Target, a bacterial polyketide cyclase: MSKPEFVYVIYIEASCEKVWDALIDPEMTKDYWGRHRNSSDWSKGAKWQHEDYDDPSKVAIAGTVIESERPHRLVLSWARPENLGDPDKVSRVTFTIEEQFGSTRLTVVHSELDDEMLRGVSAGWPPILSSMKTLLETGASMPMTRRRWKSGE

Starting nanobody: QVQLQESGGGLVQAGGSLRLSCAVSGSSISDYGMGWYRQAPGKQREFVASILSNGKAYYRDSVKGRFTISRDNAKNTVYLQMNSLKPEDTAVYYCNAQDWPTAEKREVVNYWGQGTQVTVSS

The two are predicted to dock like this:
């Protein structure tokens, strides 16, 4: 049976390059992504980690960069570290960043989810992405996404 | 197996400089994400800087522009150059080597040194 997926489309008044940078720059992600950061050299085949911003030795999610085409396309495998060897527990996230009608359209597809993972990402992505938009358009993120979140550990 | 030994700490006047070294034995640093953390008395350990195997470096905001992390794979050593030191930089500094998880190695493994004291007086 096919696994569920989560799809979210958001329009942002910032360049594609700024949206790309918001996904990978720790100084931005700490403010909109629950005080977490994303570490990688961001080349195809590289490892990547989603880490606590204040203590990056604590890793919540890890995976491999499947595709990386700055500023338009980033595809990551996504799992808790202990689940990386279990294909049934590894999901995939696709960021597609396109100029559309003078704005940037970000499409996030999180696929290959089980029901537990679907519930988690469905609760997490909307406030994260809303806050990223707010940060890029106004210079300040939404307060609710600045504090450390436990979900997504 | 993997052992990390910090050196280069000491007492320095505010505005001064120190260079910390982390000599690694038992494995090549090229296999690890390397970093520096610090802990002041009564505070939790905090991130200072890290460097990936490709040389990409990350810094805590309060040290950007003052501290520089570097690696020398031939000497199997990581450095932290600390300039314009301030009293709030006073802490024990720890070297960290992180073995990132894979399908075969399904956990994050962190190795820590014993720490080196840095004291910045005004």
């Amino acid at each position: 049976m096919s696994k569920p997926e989560f799809v979210y489309v958001i329009y942002i008044e910032a360049s594609c390059e700024k949206v790309w940078d918001a996904l990978i720059d720790p100084e931005m992600t700490k403010d909109y992504w629950g005080r977490h950061r994303n570490s990688s050299d961001w080349s195809k085949g590289a490892k990547w980690q989603h880490e606590d911003y204040d203590d990056p030795s604590k890793v919540a999610i890890a995976g491999t960069v499947i595709e990386s085409e700055r500023p338009h396309r980033l595809v990551l495998s996504w799992a808790r570290p202990e689940n990386l060897g279990d294909p049934d527990k590894v999901s995939r996230v696709t960021f597609t960043i396109e100029e559309q009608f003078g704005s940037t359209r970000l499409t996030v597809v999180h696929s290959e989810l089980d029901d537990e993972m679907l519930r988690g990402v469905s609760a997490g992505w909307p406030p994260i992405l809303s806050s990223m938009k707010t940060l890029l358009e106004t210079g300040a993120s939404m307060p609710m996404t600045r504090r450390r979140w436990k979900s997504g550990e | 197996q993997v052992q990390l030994q910090e050196s280069g700490g000491g007492l320095v006047q505010a505005g001064g400089s120190l260079r910390l070294s982390c000599a690694v034995s038992g494995s090549s640093i090229s296999d690890y994400g390397m970093g520096w953390y610090r802990q002041a008395p009564g505070k939790q350990r905090e991130f200072v800087a890290s460097i990936l195997s490709n040389g990409k470096a990350y810094y805590r905001d309060s040290v950007k522009g003052r501290f520089t992390i570097s690696r020398d794979n031939a000497k199997n050593t990581v450095y932290l150059q600390m300039n314009s030191l301030k009293p709030e930089d006073t802490a024990v500094y720890y070297c960290n080597a992180q073995d990132w998880p894979t399908a075969e190695k399904r956990e994050v493994v962190n190795y820590w040194g014993q720490g080196t004291q840095v004291t910045v007086s005004s």

The site on the target centres on strands carrying R37, S39, K47, W48, Q49 and E51. Around them lie loops at S40–W42 and Y53–V59, and helical residues including P26, E27, P81 and L84. The starting binder meets this surface with CDR2, CDR3 and part of its framework. Numbering runs sequentially along each chain and follows no antibody scheme.

Every structure and binding verdict here is a prediction from a computed interface, and none is measured. Each trial makes one or more swaps in the current lead, the best design so far.

Q: After L52N in CDR2, does the binder bind the target more or less avidly?

A: Far less avidly, the prediction says. L52 rests against target S40, and with asparagine there the binder has no reliable placement. A small polar side chain probably cannot replace that nonpolar surface. The starting design remains the current lead.

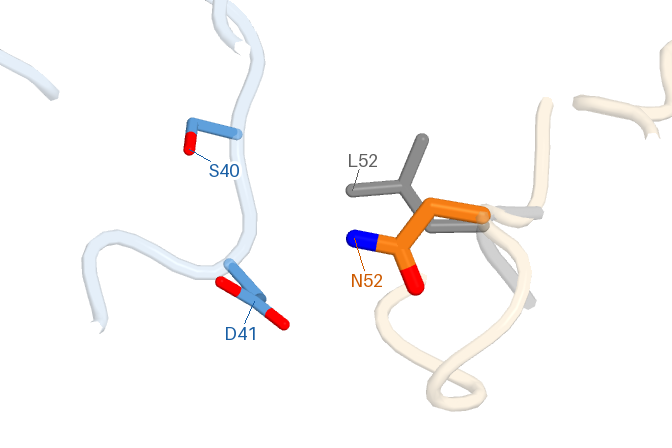
L52N beside target S40 and D41, with the old side chain gray, the new one orange and target residues blue. Only one of the repeated predictions is pictured each time, with dashes for its possible hydrogen bonds; only those that persist from model to model count as bonds in the text.

Q: Does N96H, at the base of CDR3, bring about stronger binding than that of the current lead?

A: Yes, much stronger binding is predicted, and the swap is kept. N96 has no steady contact, H96 only grazes target S57, and binder N110 loses its hydrogen bond to the S57 backbone. These contacts do not explain the gain.

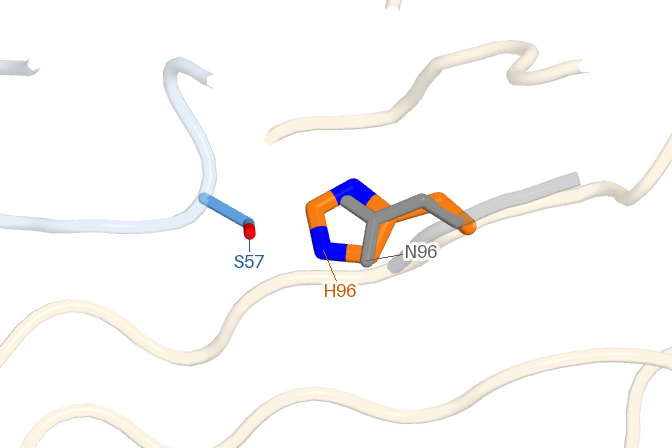
N96H beside target S57.

Q: Would S50W+Y58V+Q98T+W100L, in CDR2 and CDR3, tighten or loosen the grip on the target?

A: Loosen it greatly, as modelled. In the current lead, S50 hydrogen-bonds to target R37, and Q98 to target Q49 and the S57 backbone. Y58 covers target P26, R37 and S39, while W100 lies across target S39 and K47–Q49. The variant finds no dependable pose, and no single swap can be blamed.

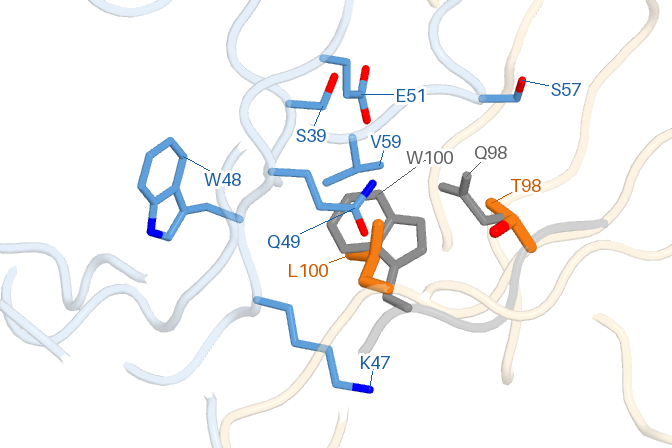
W100L and Q98T, laid onto the earlier pose, near target S39, K47, W48, Q49 and S57.

Q: In what direction, if any, would L52Y in CDR2 move binding?

A: Downward, by prediction. The tyrosine trades leucine's contact with target S40 for packing against S39 and hydrogen bonds to R37 and E51. Binder Y37 gains a hydrogen bond to target D55 but leaves P56, and binder Y58 leaves target S39. The new polar bonds may not repay the lost packing.

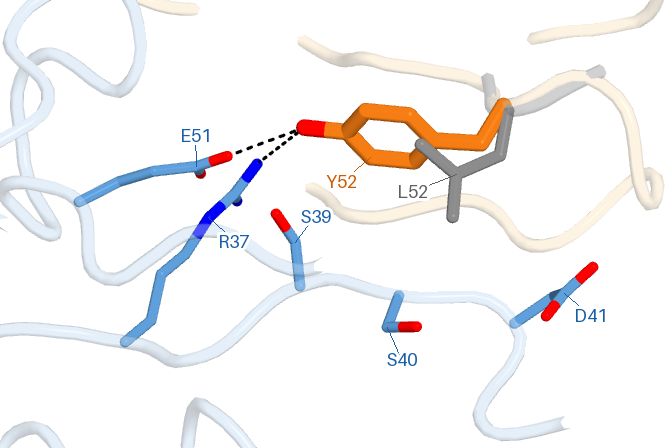
L52Y among target R37, S39, S40, D41 and E51.

Q: Is the CDR3 variant W100L better or worse at binding than the current lead?

A: Far worse, as computed. Without the indole spanning target S39, K47, W48 and Q49, no convincing pose emerges. With its present neighbours, the smaller leucine seems unable to anchor the loop.

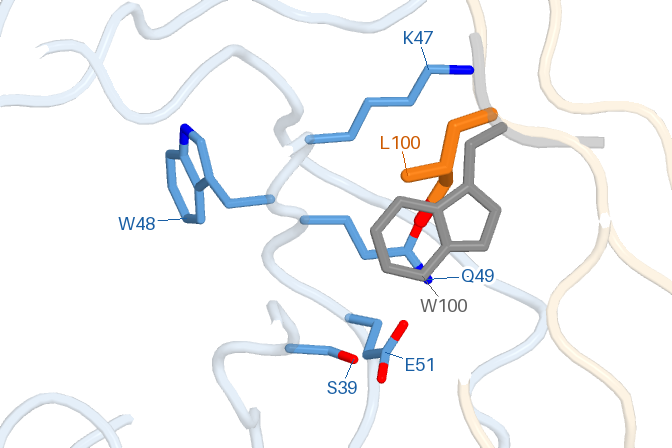
W100L with target S39, K47, W48, Q49 and E51.

Q: After L52Y+W100L+P101V+R106T, in CDR2 and CDR3, is the target bound more or less avidly?

A: Far more avidly, the model suggests, and this becomes the current lead. The binder shifts, laying Y52 along target S39–D41 and L100 against target S39, K47 and Q49. V101 keeps proline's contact with target L84 and adds a backbone hydrogen bond to Q49. T106 gives up arginine's hold on target E82 and G85 and only brushes P81 and L84. Binder H96 now rests on target P56.

L52Y and W100L each hurt alone, so context matters. Perhaps replacing proline, which is rigid and lacks a backbone NH, lets CDR3 settle differently, but no variant isolates this.

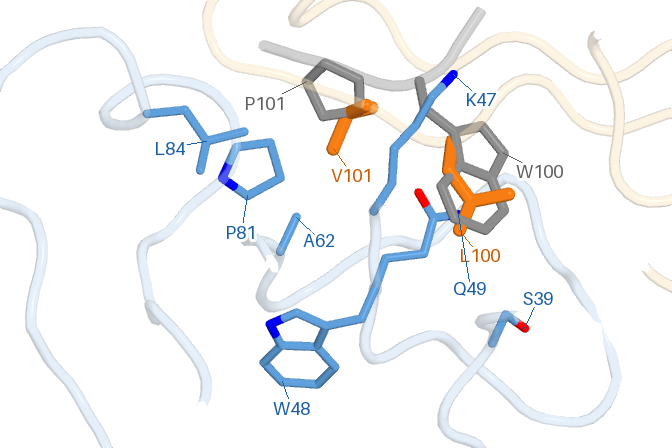
W100L and P101V near target S39, K47, Q49, P81 and L84.

Q: Does D31S+Y58H+D99L+V101E, spanning all three CDRs, bring about stronger binding?

A: No, predicted binding weakens sharply. D99L removes a salt bridge to target K47, and V101E loses the backbone bond to target Q49 and the packing against L84. H58 keeps target P26 but not D25, while position 31 makes no steady contact either way. The CDR3 losses are plausible causes, though the swaps cannot be separated.

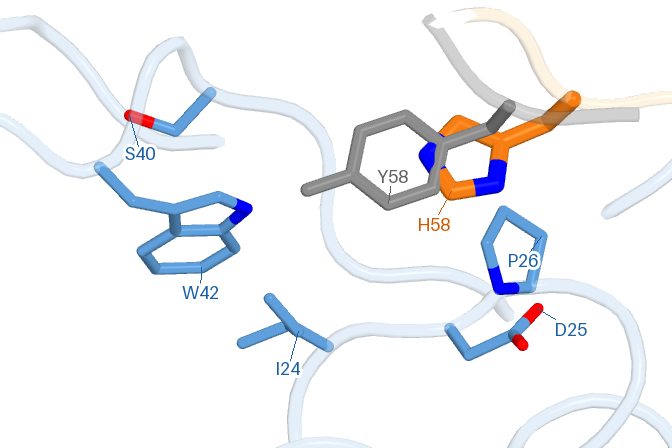
Y58H near target D25, P26, S40 and W42.

Q: Would G33R+Y52W+Y58N+T102S, again spanning all three CDRs, tighten or loosen the grip?

A: Tighten it, by prediction, and all four swaps carry forward. Where glycine makes no steady contact, R33 forms a salt bridge with target E51 and a hydrogen bond to S39, despite the target's positive R37 nearby. W52 keeps the packing along target S39–D41 and adds a hydrogen bond to the S40 backbone. N58 still meets target P26, and S102 still meets target K47. The added polar bonds may help, but the credit belongs to the set.

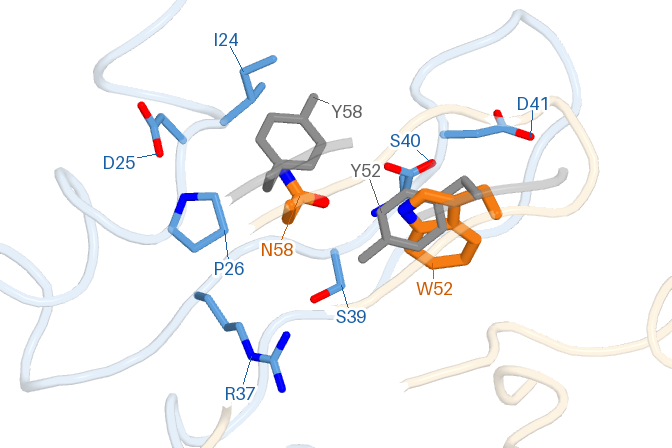
Y52W and Y58N near target P26, R37, S39, S40 and D41.

Q: In what direction, if any, would the CDR swaps R33L+N58Y+L100R+T106F move binding?

A: Steeply downward, as modelled. L33 cannot keep arginine's bonds to target E51 and S39, and R100 puts a positive charge beside target K47 while losing leucine's backbone bond to it. Y58 gains hydrogen bonds to target S40 and W42, and position 106 stays peripheral. The pose shifts, and poorer charge matching may outweigh the gains.

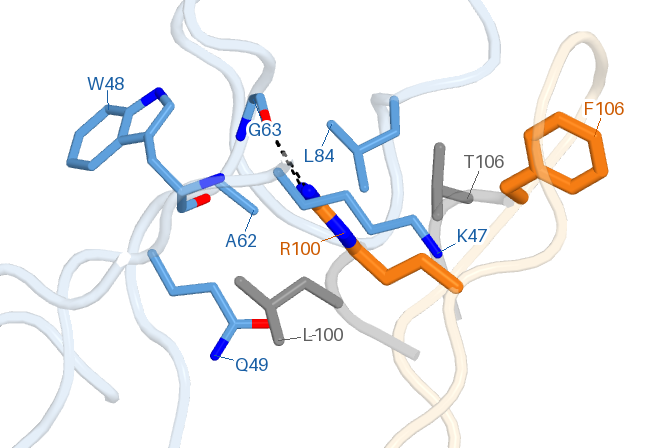
L100R and T106F, with the old binder laid onto the new pose, near target K47, A62, G63 and L84.

Q: Is the CDR2 variant Y59N better or worse at binding than the current lead?

A: They are predicted to be comparable, and the swap is not kept. Either side chain only skims target E27, so there seems little to gain or lose.

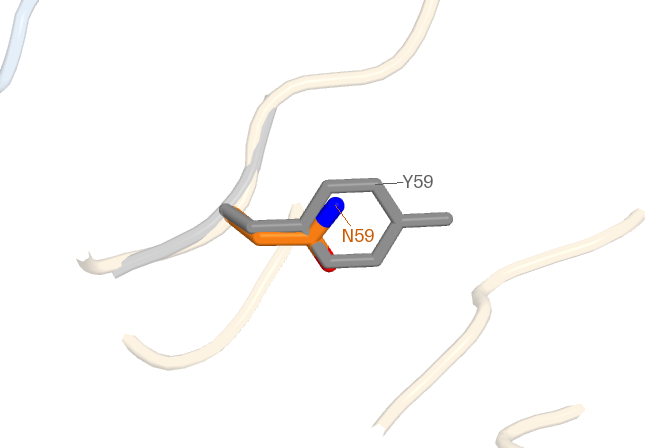
Y59N, with no target residue close enough to be drawn.

Q: After S102G in CDR3, does the binder hold the target more or less avidly?

A: Less avidly, the model indicates. Serine sits against target K47, whereas glycine hardly reaches it, and binder A103 loses its contact with target L84. Glycine offers no side chain and may also make the loop too flexible.

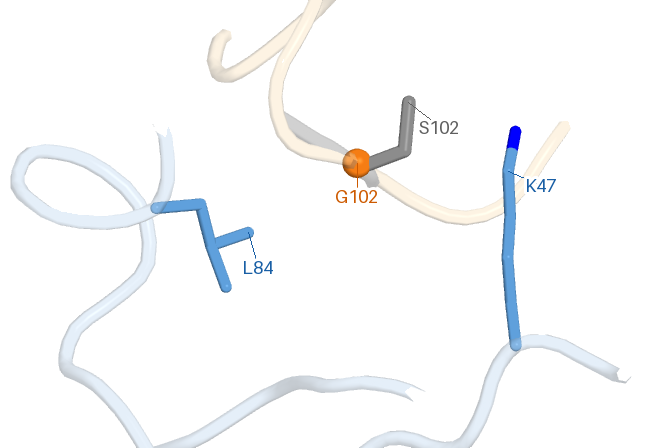
S102G with target K47 and L84.

Q: Does W52N in CDR2 bring about stronger binding than that of the current lead?

A: No, computed binding weakens greatly. Asparagine keeps the hydrogen bond to the target's S40 backbone but loses the packing along S39–D41, and binder D99 and L100 lose their hold on target K47. As with L52N, this suggests that position 52 needs a broad packing surface, which a hydrogen bond cannot replace.

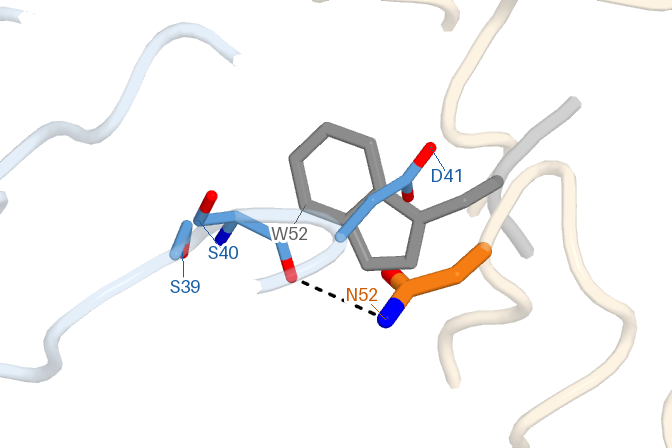
W52N beside target S39, S40 and D41.

Q: Would Q98N in CDR3 tighten or loosen the grip on the target?

A: A much looser grip is expected. Glutamine bridges target Q49 and the P56 backbone, while asparagine, one methylene shorter, keeps only Q49. The binder shifts, and its framework residues Y37 and F47 lose contact with target R37. Reach appears to matter even when the amide is unchanged.

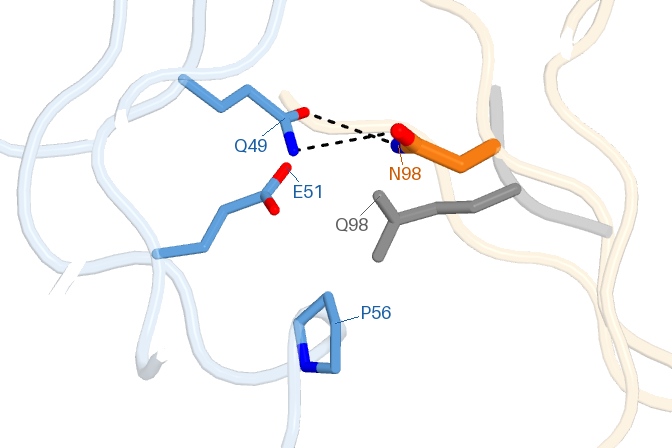
Q98N with target Q49, E51 and P56.

Q: In what direction, if any, would D99Y in CDR3 move binding?

A: Downward, in the prediction. The salt bridge to target K47 becomes a hydrogen bond from a neutral side chain, probably a poorer partner for a positive lysine.

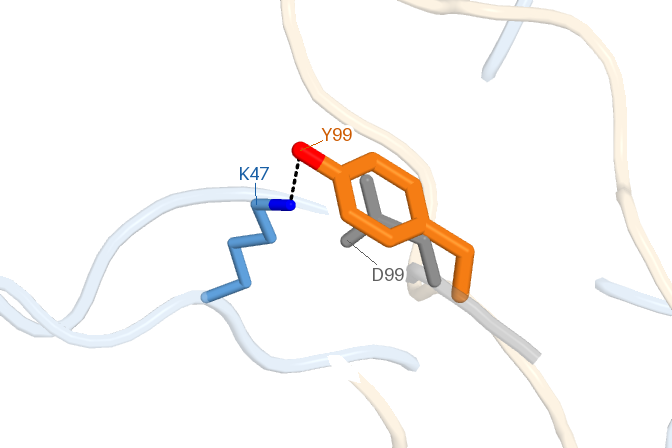
D99Y beside target K47.

Q: Is K56W+L100M+A103V+N110G, in CDR2 and CDR3, better or worse at binding than the current lead?

A: Far worse, by prediction. In the current lead, K56 hydrogen-bonds to the target's D41 backbone, L100 lies along target K47–Q49, A103 touches target L84, and N110 is marginal. The variant cannot be placed with confidence, so its contacts cannot show which swap does the harm.

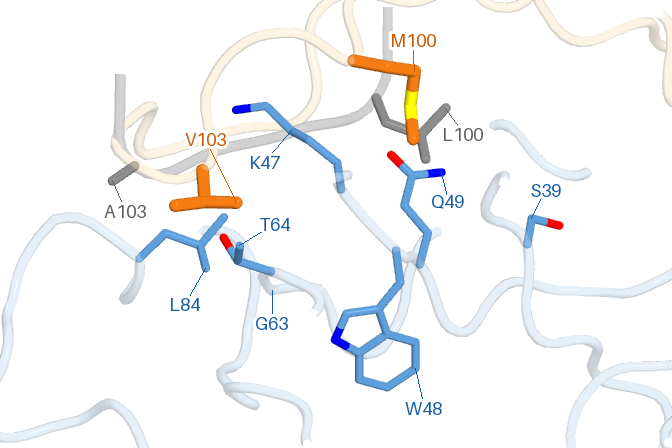
L100M and A103V near target K47, W48, Q49 and L84.

Q: After S102T in CDR3, does the binder bind more or less avidly?

A: Far less avidly, as modelled. Threonine still meets target K47, but binder L100 loses target W48, V101 loses its backbone bond to target Q49, and A103 leaves target L84. Earlier leads carry T102, so the extra methyl seems to disturb this particular arrangement of the loop.

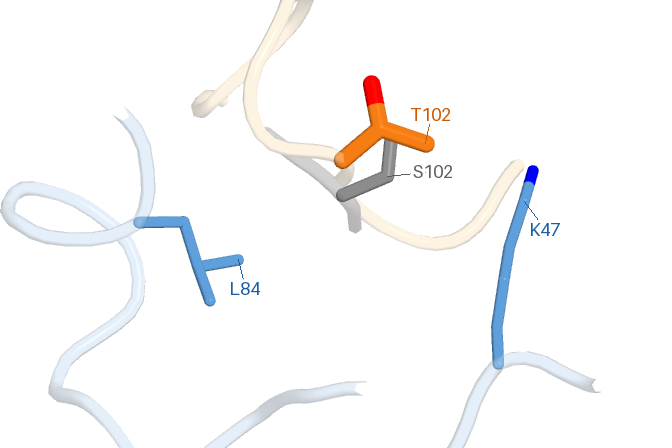
S102T with target K47 and L84.

The best design overall comes from trial 8: QVQLQESGGGLVQAGGSLRLSCAVSGSSISDYRMGWYRQAPGKQREFVASIWSNGKANYRDSVKGRFTISRDNAKNTVYLQMNSLKPEDTAVYYCHAQDLVSAEKTEVVNYWGQGTQVTVSS

It differs from the start by G33R+L52W+Y58N+N96H+W100L+P101V+T102S+R106T and is predicted to bind far better, with a confidently modelled interface.

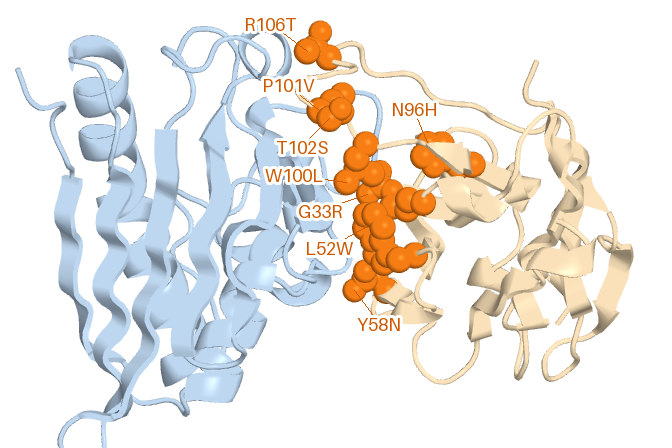
The whole final complex, with the target pale blue, the binder pale orange and side chains that differ from the start as orange spheres.

The predictions favor a CDR3 fitted closely to target K47–Q49. That means a full-length glutamine at binder position 98, a negative charge at 99, leucine and valine together at 100 and 101, and serine at 102, with A103 against target L84. Histidine at 96 is strongly favored, for unclear reasons. Elsewhere, they favor tryptophan's broad ring at 52 over target S39–D41 and, on evidence from combined swaps only, arginine at 33 facing target E51. Binder framework residues Y37 and F47 complete the interface around target R37 and the Y53–P56 loop.

The predictions disfavor a small polar residue at binder position 52, a shorter amide at 98, loss of charge at 99, and glycine or threonine at 102 in the final loop. A positive charge beside target K47 is probably also best avoided. Each preference depends on its surroundings, since swaps that lower predicted binding alone can belong to a much better combination.